User: The site on this target poses a mixed chemical problem. One strand has backbone groups free to pair, next to it lies a helix that is greasy in places but carries an acid, and the loops around them hold aromatic rings and a histidine. A binder has to satisfy polar and oily neighbors side by side. The target is a thioesterase superfamily protein from a candidate division Hyd24-12 bacterium, and the binder is a 94-residue minibinder.
Target sequence: MDFDRSDDYCFVCGMSNPSGLRLRPEASDGSCSFEWIPTRELQGWPGITHGGVVTALLDEAMAYASMSIGGRYATAQIAVSFHRPVRTGVPALVRAKVEESRGRRVKTSGEILQGGEVLASGSAVFIRTGG
Starting binder sequence: SSELTVDRDGNARYVATYGDRVVRATARRRERNGRRYLTATATTTDRRSGRLLAEGTMIERYDGTESVSVRSIGVPPAPIYYAFLRVMTAARDS

Computed backbone of the complex, before any changes:
């Protein structure tokens, strides 16, 4: 394994796997939630978490929600809307749920909240690949 | 390996190779009704065949609102999220 942590490939692997961010998602019965404190290393504007990071977290939360109803899944489509800035240094609640499951397709929704306010919301379609 | 460049107009371009996949993204400064905003597009392609495996768009408006949309066919979309981070940051700062 290449030790060079500046390799974009290794960084991307960490971004696509919330366990690399030391997160502990709680997922069951088609729902997922966890808390996370955004750090300044992941900000876009000063004090504000970059939209790409927010998208990655929502993707992962919705994937965990999908896996909690059984199987393994790949993201086919994701869309995220950012309503207000996700602030660094403030605990954020990330949650997701399965909205519909038909055949191999699972539709999900997700939200990121700080202080009880929804700051970003997303939806995704997953395709079952195994399990 | 990866490369990030910014041209004189503030447009950013990112290219990265991840094994058998290539991720390309561009971000551009835009203006509408006197208000500036940023747009980005990105793709993941198979390195050998050039087949499109994922694509996405991102918009960051002057009021700070954003939207992201990504579609993927059998590959993780996360490299596109990172590419958006790289090009949008570079375009914003230039």
């Amino acid at each position: 394994m290449d030790f060079d942590r500046s390799d974009d490939y290794c960084f991307v692997c960490g971004m696509s796997n919330p366990s690399g961010l030391r997160l502990r998602p709680e997922a069951s019965d088609g729902s997922c939630s966890f808390e996370w404190i955004p750090t300044r290393e992941l900000q876009g504007w000063p004090g504000i978490t970059h939209g790409g990071v927010v998208t990655a977290l929502l993707d992962e939360a919705m994937a965990y929600a999908s896996m909690s109803i059984g199987g393994r899944y790949a993201t086919a489509q994701i869309a995220v809307s950012f309503h207000r800035p996700v602030r660094t240094g403030v605990p954020a609640l990330v949650r997701a749920k399965v909205e519909e499951s038909r055949g191999r397709r699972v539709k999900t929704s997700g939200e990121i909240l700080q202080g009880g306010e929804v700051l970003a919301s997303g939806s995704a379609v997953f395709i079952r690949t195994g399990g | 390996s990866s490369e990030l460049t910014v041209d004189r107009d503030g447009n950013a371009r990112y290219v990265a190779t991840y094994g058998d996949r290539v991720v390309r993204a561009t971000a551009r400064r835009r203006e509408r009704n006197g208000r500036r905003y940023l747009t980005a597009t990105a793709t993941t392609t198979d390195r050998r065949s050039g087949r499109l495996l994922a694509e996405g768009t991102m918009i960051e408006r002057y009021d700070g609102t954003e939207s992201v949309s990504v579609r993927s066919i059998g590959v993780p979309p996360a490299p596109i999220y990172y590419a958006f981070l790289r090009v949008m940051t570079a375009a914003r700062d230039s």

Reply: In the starting model, binder strand 6 (V68, V70, S72) pairs with the backbone of target strand residues V80, I78 and A76, while binder helix 1 lies over the target's G52, T55, A56 and D59. All of this, structures and outcomes alike, is computed by models; nothing has been tested at the bench.

User: Take a first mutant, E66->Q/S67->D/Y81->M. Two substitutions are on strand 6 and one is on helix 1. How does it do?

Reply: It comes out behind in the prediction, so the start remains the best design so far. Binder Y81 packs against target G52, T55, A56, D59 and I78 and hydrogen-bonds to D59; M81 keeps only T55. Q66 preserves E66's contacts with target F82, and D67 gains a hydrogen bond to target S81. A likely reason is that methionine has no hydroxyl to offer D59, though the three changes are not separated.

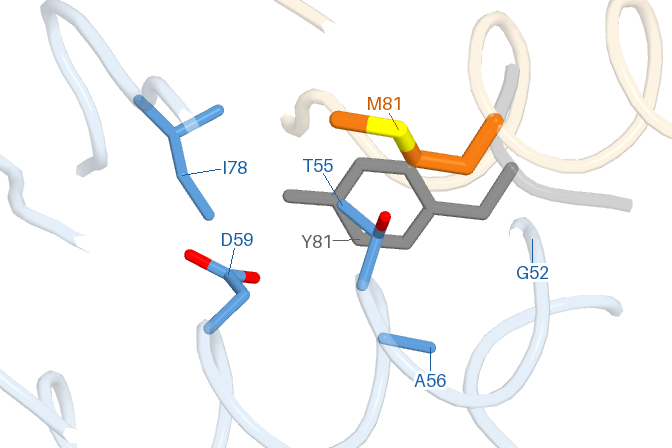
Y81->M on the binder, old side chain gray and new one orange, with target G52, T55, A56, D59 and I78 in blue. Only one of the repeated predictions is pictured each time, with dashes for its possible hydrogen bonds; the description keeps to bonds found in a majority of the models.

User: What about Y18->E/M58->Q/P77->Y, spread over strand 2, strand 5 and the start of helix 1?

Reply: Predicted binding is far weaker, and the best design so far is unchanged. Beforehand, binder Y18 packs against target D8 and Y9, P77 sits on T75, and M58 lightly meets H50 and G51. The mutant gives no reliably placed complex, so there are no new contacts to read. One possible factor is that E18 puts a negative charge near D8.

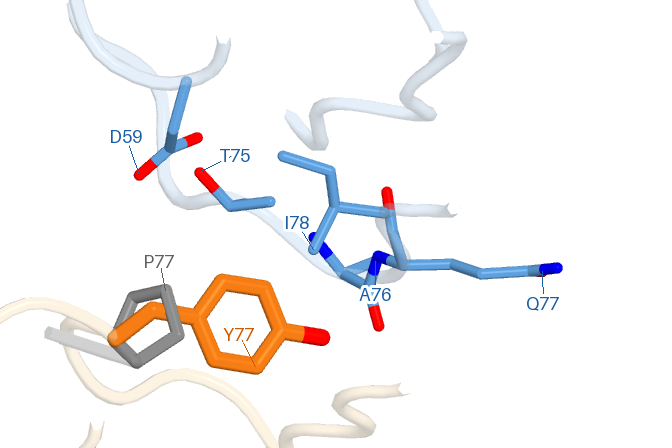
P77->Y on the binder, with target D59, T75, A76, Q77 and I78.

User: Now two helix 1 positions together: Y82->F/L85->F. Does the extra aromatic surface matter?

Reply: This mutant is computed to be favorable and becomes the best design so far. L85 packs on target H50 and bonds to it through its own backbone; F85 gives up that bond but reaches F11, L42, H50 and V53. F82 keeps target F11 and drops D8. Nearby, binder T65 gains a side-chain hydrogen bond to the backbone of G51. The larger ring at 85 probably covers more of this oily pocket, but the pair was changed together.

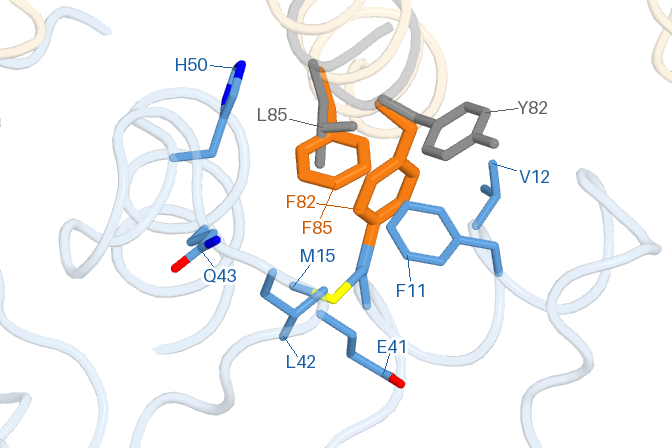
Y82->F and L85->F on the binder, with target F11, V12, M15, E41, L42, Q43 and H50.

User: From there, try S67->T/Y81->F/F82->Y, which restores the tyrosine at 82 and removes a hydroxyl at 81.

Reply: It falls far behind in the prediction and is not kept. F81 still packs on target T55 and I78 but loses A56, D59 and the hydrogen bond to D59. Y82 moves from target F11 to H50, while T67 gains packing on S81. The missing hydroxyl at 81 is a plausible cause, since phenylalanine cannot make that bond, but Y82 may share the blame.

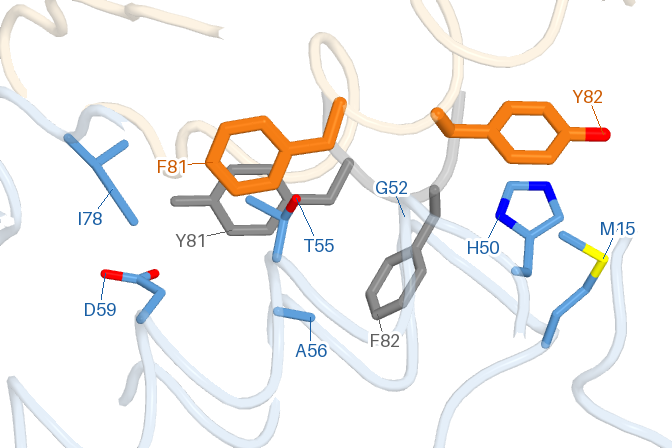
Y81->F and F82->Y on the binder, with target M15, H50, G52, T55, A56, D59 and I78.

User: And S69->L/F85->L/M88->A? That is one strand 6 position and two on helix 1.

Reply: Predicted binding is far weaker, so the best design so far stands. F85 touches target F11, L42, H50 and V53; L85 touches only M15 and H50. L69 gains packing on Q77 and A79, and A88 keeps M88's contact with H50. Leucine's smaller, non-aromatic side chain may cover the pocket less well, though L69 and A88 cannot be cleared.

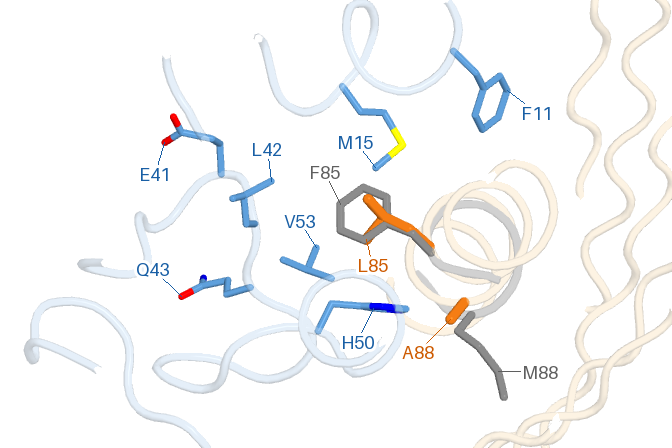
F85->L and M88->A on the binder, with target F11, M15, E41, L42, Q43, H50 and V53.

User: Next is M58->T/V68->Y/P77->R. Could an arginine at 77 find the acid on the target helix?

Reply: It does, yet the mutant is computed to be strongly unfavorable and is dropped. R77 forms a salt bridge with target D59 and a hydrogen bond to T75. Against that, Y68 loses V68's backbone pairing with V80 and its packing on T55 and target F82, T58 loses H50 and G51, and the whole pose shifts. Tyrosine is probably too bulky for the space valine fills.

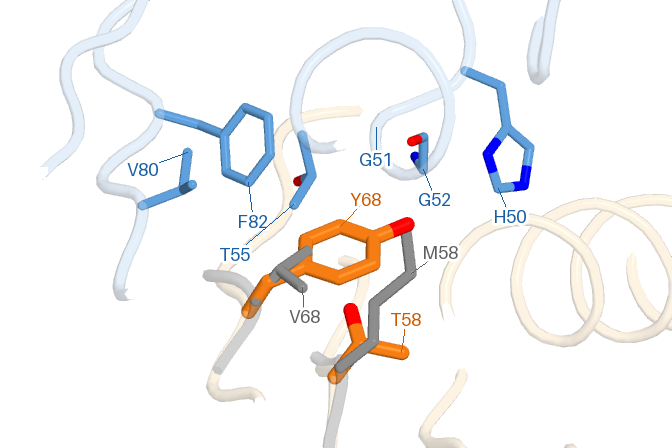
M58->T and V68->Y on the binder, with target H50, G51, G52, T55, V80 and F82.

User: Consider R71->E/P79->S/F82->L, with a charge reversal on strand 6 and two helix 1 changes.

Reply: This one ranks far behind, and the best design so far is kept. The edited positions hardly show why: L82 still packs on target F11, E71 makes the same slight contact with A76 and Q77 as R71, and position 79 has no lasting contact either way. Elsewhere, binder T65 loses its contacts with G51. The contacts don't account for the size of the drop.

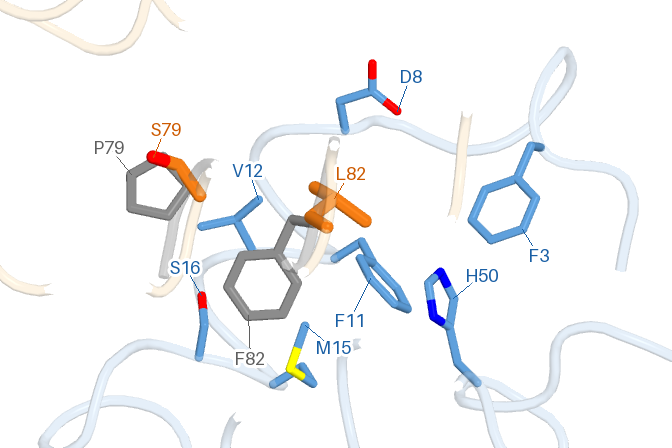
P79->S and F82->L on the binder, with target F3, D8, F11, V12, M15, S16 and H50.

User: How about P79->W/Y81->K/F85->L, all on helix 1, with a positive charge placed near target D59?

Reply: The prediction is far weaker binding, with no dependable placement of the complex. Nothing can therefore be said about whether K81 meets D59. What is at stake is clear from the best design so far, which stays: Y81 on target T55, A56, D59 and I78, and F85 on F11, L42, H50 and V53. The result can't be assigned to any one substitution.

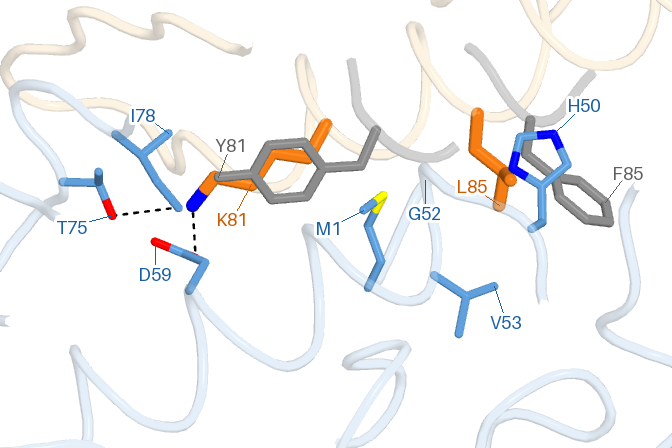
Y81->K and F85->L on the binder, with target M1, H50, G52, V53, D59, T75 and I78.

User: Then Y62->F/V68->A/F82->Y, touching a loop, strand 6 and helix 1?

Reply: It comes out behind, by a plain rather than a large margin, and is not carried forward. A68 keeps the backbone pairing with target V80 and the packing on target F82, but loses T55. F62 loses Y62's packing on W45 and its backbone hydrogen bond there. Y82 still packs on target F11. Alanine is perhaps too small to fill valine's place, with the loop change a second candidate.

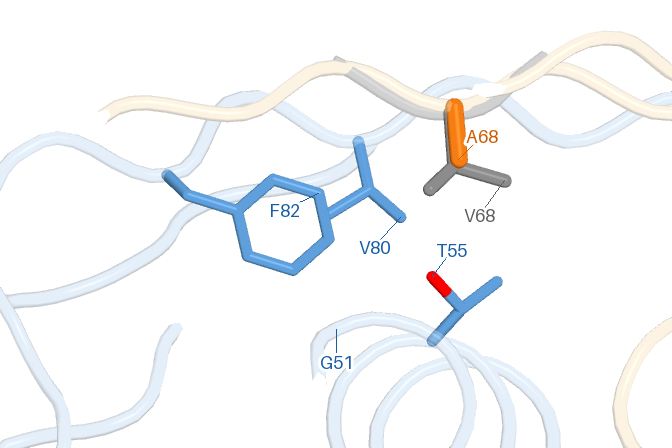
V68->A on the binder, with target G51, T55, V80 and F82.

User: What does S69->F/F82->Y do, pairing a strand 6 aromatic with tyrosine on helix 1?

Reply: Predicted binding drops by a large amount, leaving the best design so far in place. Locally the mutant seems to gain: F69 pairs through its backbone with target I78, and Y82 packs on both F11 and H50. But the pose shifts, M58 loses H50 and G51, and R61 loses its backbone bond to W45. Those losses may matter, but the contacts alone don't settle it.

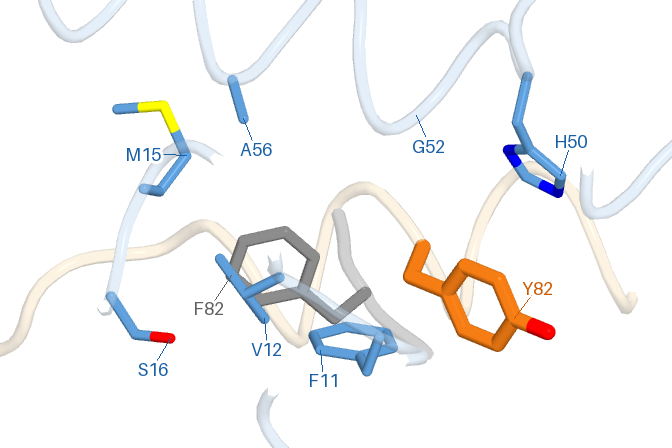
F82->Y on the binder, with target F11, V12, M15, S16, H50, G52 and A56.

User: And Y62->F/T65->R/V68->T, one loop position and two on strand 6?

Reply: This mutant is computed to be far less favorable, so it is set aside. T68 keeps its pairing with target V80 and even adds a hydrogen bond to T55, but loses packing on target F82. R65 gives up T65's bond to the backbone of G51 and only grazes F82 and H83. F62 keeps W45 but not the backbone bond. Arginine's length and charge probably make it a poor stand-in for compact threonine.

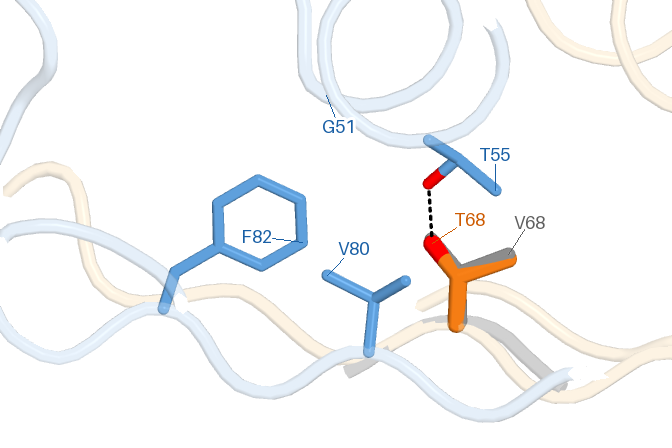
V68->T on the binder, with target G51, T55, V80 and F82.

User: Let's look at E66->A/S69->E/T89->R, which removes one acid from strand 6, adds another, and puts a base on helix 1.

Reply: It comes out ahead in the prediction and is now the best design so far. A66 keeps the backbone pairing with target F82 and packs on it. E69 packs on A79, and R89 packs on W45 and hydrogen-bonds to the backbone of G44, where T89 only brushes H50. The pose shifts, and binder F82 gains H50, G52 and V53. Arginine's reach may help at the loop, but the three substitutions share the credit.

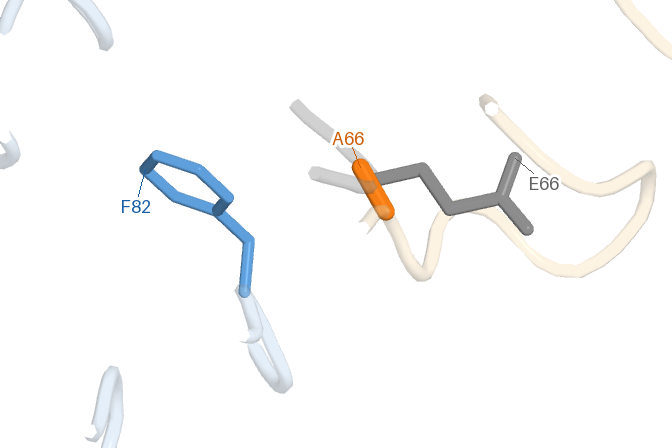
E66->A on the binder, with target F82.

User: On this new background, what happens with Y81->L/F85->L, two leucines on helix 1?

Reply: Predicted binding is much weaker, and the mutant is discarded. L81 keeps target T55 but loses A56, I78, D59 and the hydrogen bond to D59. L85 holds H50 and G52 but loses G51 and target F82. Leucine has neither a hydroxyl nor a ring, which fits both sets of losses, though the two positions remain entangled.

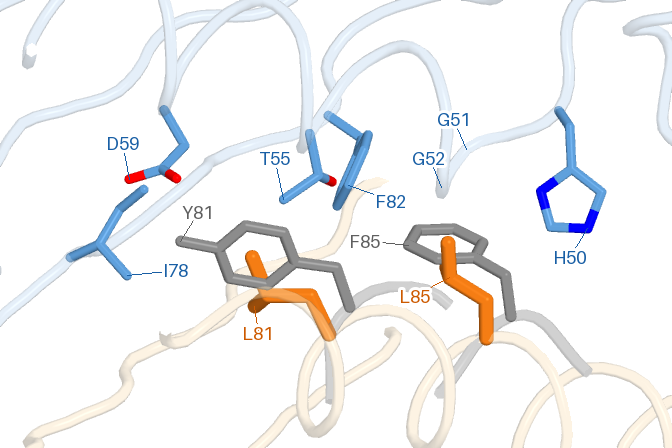
Y81->L and F85->L on the binder, with target H50, G51, G52, T55, D59, I78 and F82.

User: Would isoleucine serve at 85? The mutant is Y14->H/A66->T/F85->I.

Reply: It ranks far behind, so the best design so far holds. I85 keeps H50 and G52 but not G51 or target F82, and binder F82 loses D8, H50 and G52 as the pose shifts. T66 retains all of A66's contacts, and position 14 on strand 2 has no lasting contact before or after. The loss of the ring at 85 is the likeliest reason.

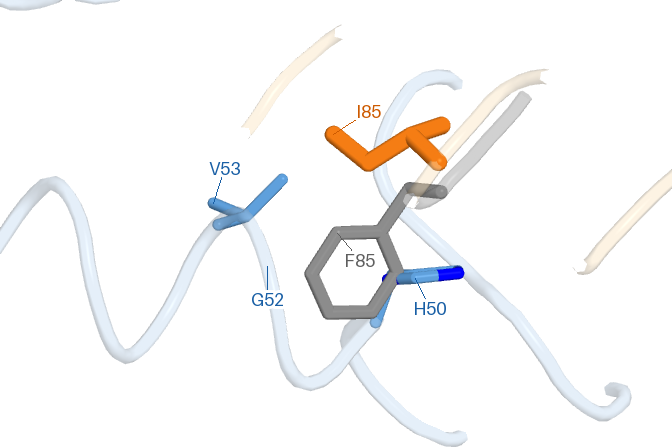
F85->I, with the old binder laid onto the new pose and target H50, G52 and V53 shown.

User: Now L38->I/S67->F/M88->S, on strand 4, strand 6 and helix 1.

Reply: This is computed to be favorable and becomes the best design so far. S67 only skims target V80 and S81, while F67 packs on A79, V80 and S81. E69 also gains a hydrogen bond to Q77, although binder F82 loses D8 and V12. Positions 38 and 88 have no lasting contact in either version. The added oily surface at 67 is the most visible reason, though not an isolated one.

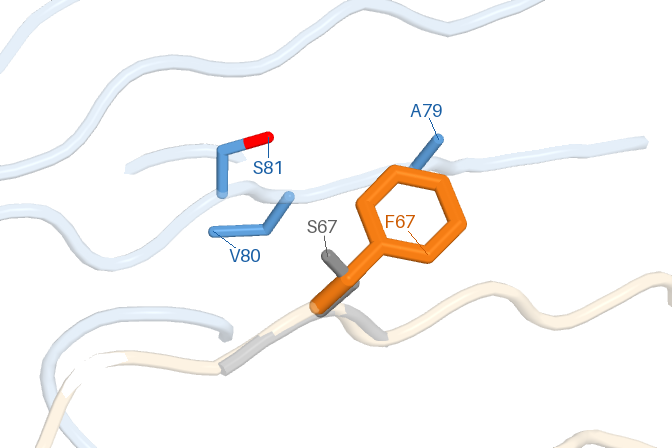
S67->F on the binder, with target A79, V80 and S81.

User: How does R71->N/P77->A/F85->Q fare, with a polar side chain replacing the ring at 85?

Reply: It falls far behind and is not kept. Q85 still packs on H50 and G51 but loses G52 and target F82. N71 and A77 make only slight contact where R71 packs on Q77 and P77 on T75. The pose shifts, and Y81 loses A56 and D59. A polar amide probably suits this oily patch poorly, but all three positions weaken.

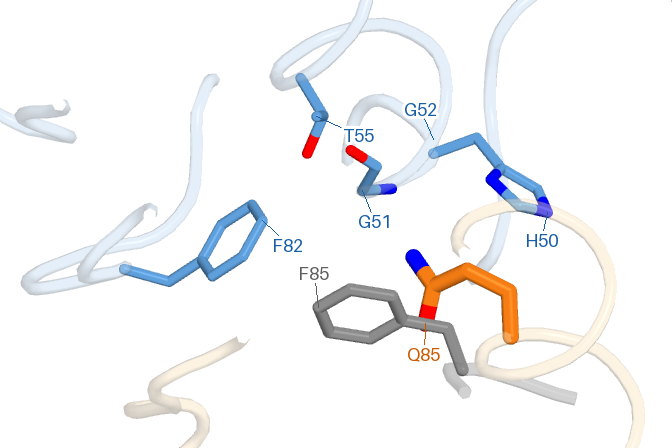
F85->Q on the binder, with target H50, G51, G52, T55 and F82.

User: And R71->V/P77->T/R89->Y, which removes two positive charges and a proline?

Reply: The prediction is far weaker binding, and the complex cannot be placed reliably. In the best design so far, which remains, R71 packs on target Q77, P77 on T75, and R89 on W45 with a hydrogen bond to the backbone of G44. Any of these may be what is missed; without a trustworthy pose, the cause stays open.

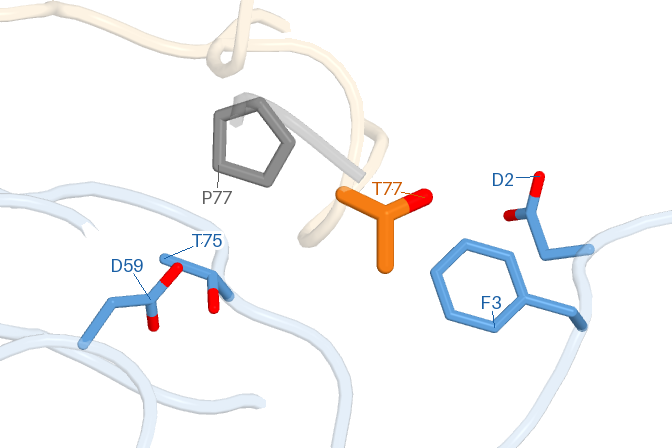
P77->T, with the variant laid onto the earlier design's pose and target D2, F3, D59 and T75 shown.

User: What about A66->Y/Y81->L, which moves a tyrosine's worth of bulk from helix 1 to strand 6?

Reply: It comes out far behind. Y66 looks productive by itself, keeping target F82 and adding packing on G51 and a hydrogen bond to its backbone. L81, however, keeps T55 and A56 but loses I78, D59 and the bond to D59, and F67 loses V80 and S81 as the pose shifts. The lost polar contact at D59 is a reasonable suspect, with crowding from Y66 another.

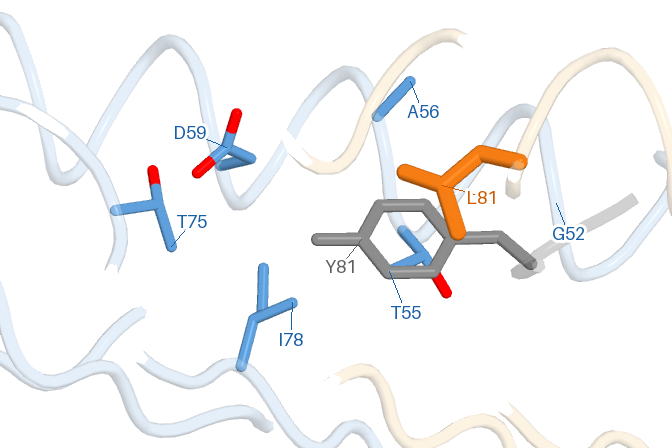
Y81->L on the binder, with target G52, T55, A56, D59, T75 and I78.

User: And S49->T/Y62->A, both in binder loops?

Reply: Predicted binding is essentially unchanged, so the best design so far is retained. Neither position has a lasting contact with the target before or after, which fits a neutral result. The small differences lie elsewhere: V68 gains packing on target F82, and V70 loses packing on I78.

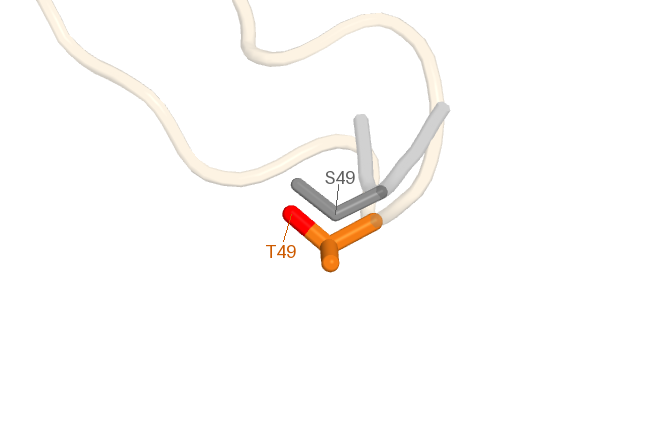
S49->T on the binder, with no target residue close enough to be drawn.

User: Which design is best overall, then?

Reply: The one that came from L38->I/S67->F/M88->S, built on the two earlier gains. It is predicted to bind far better than the start.
Final binder sequence: SSELTVDRDGNARYVATYGDRVVRATARRRERNGRRYITATATTTDRRSGRLLAEGTMIERYDGTAFVEVRSIGVPPAPIYFAFFRVSRAARDS

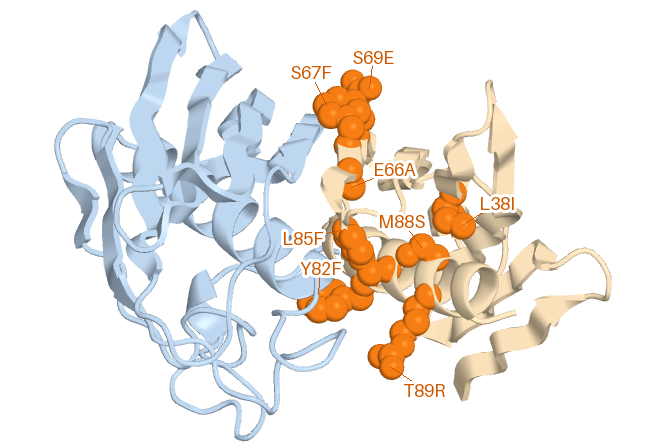
The whole final complex, target pale blue and binder pale orange, with side chains that differ from the start as orange spheres.

User: What does this target want from a binder?

Reply: The predictions favor a strand that pairs with target residues 76 to 82 and a helix that offers both rings and a hydroxyl. At 81, keep tyrosine: it covers T55, A56 and I78 while bonding to D59, and methionine, phenylalanine, lysine and leucine all appear in mutants that fall behind. At 85, phenylalanine is favored over leucine, isoleucine and glutamine near H50 and the glycines. At 82, phenylalanine is the safer choice, since tyrosine and leucine appear only in weaker mutants once it is in place.

On the strand, valine suits 68, where tyrosine, alanine and threonine all come with losses. Small alanine works at 66, and a broad oily ring at 67 lies well over A79, V80 and S81. Glutamate at 69 can reach Q77, and arginine at 89 suits W45 and the backbone of G44. Proline at 77 is worth leaving alone: even a replacement that gains a salt bridge sits in a much weaker mutant.

Avoid trimming the rings on the helix, losing the partner for D59, or crowding the paired strand. Nearly every lesson comes from substitutions made together, so each is a lead to test singly, not a rule.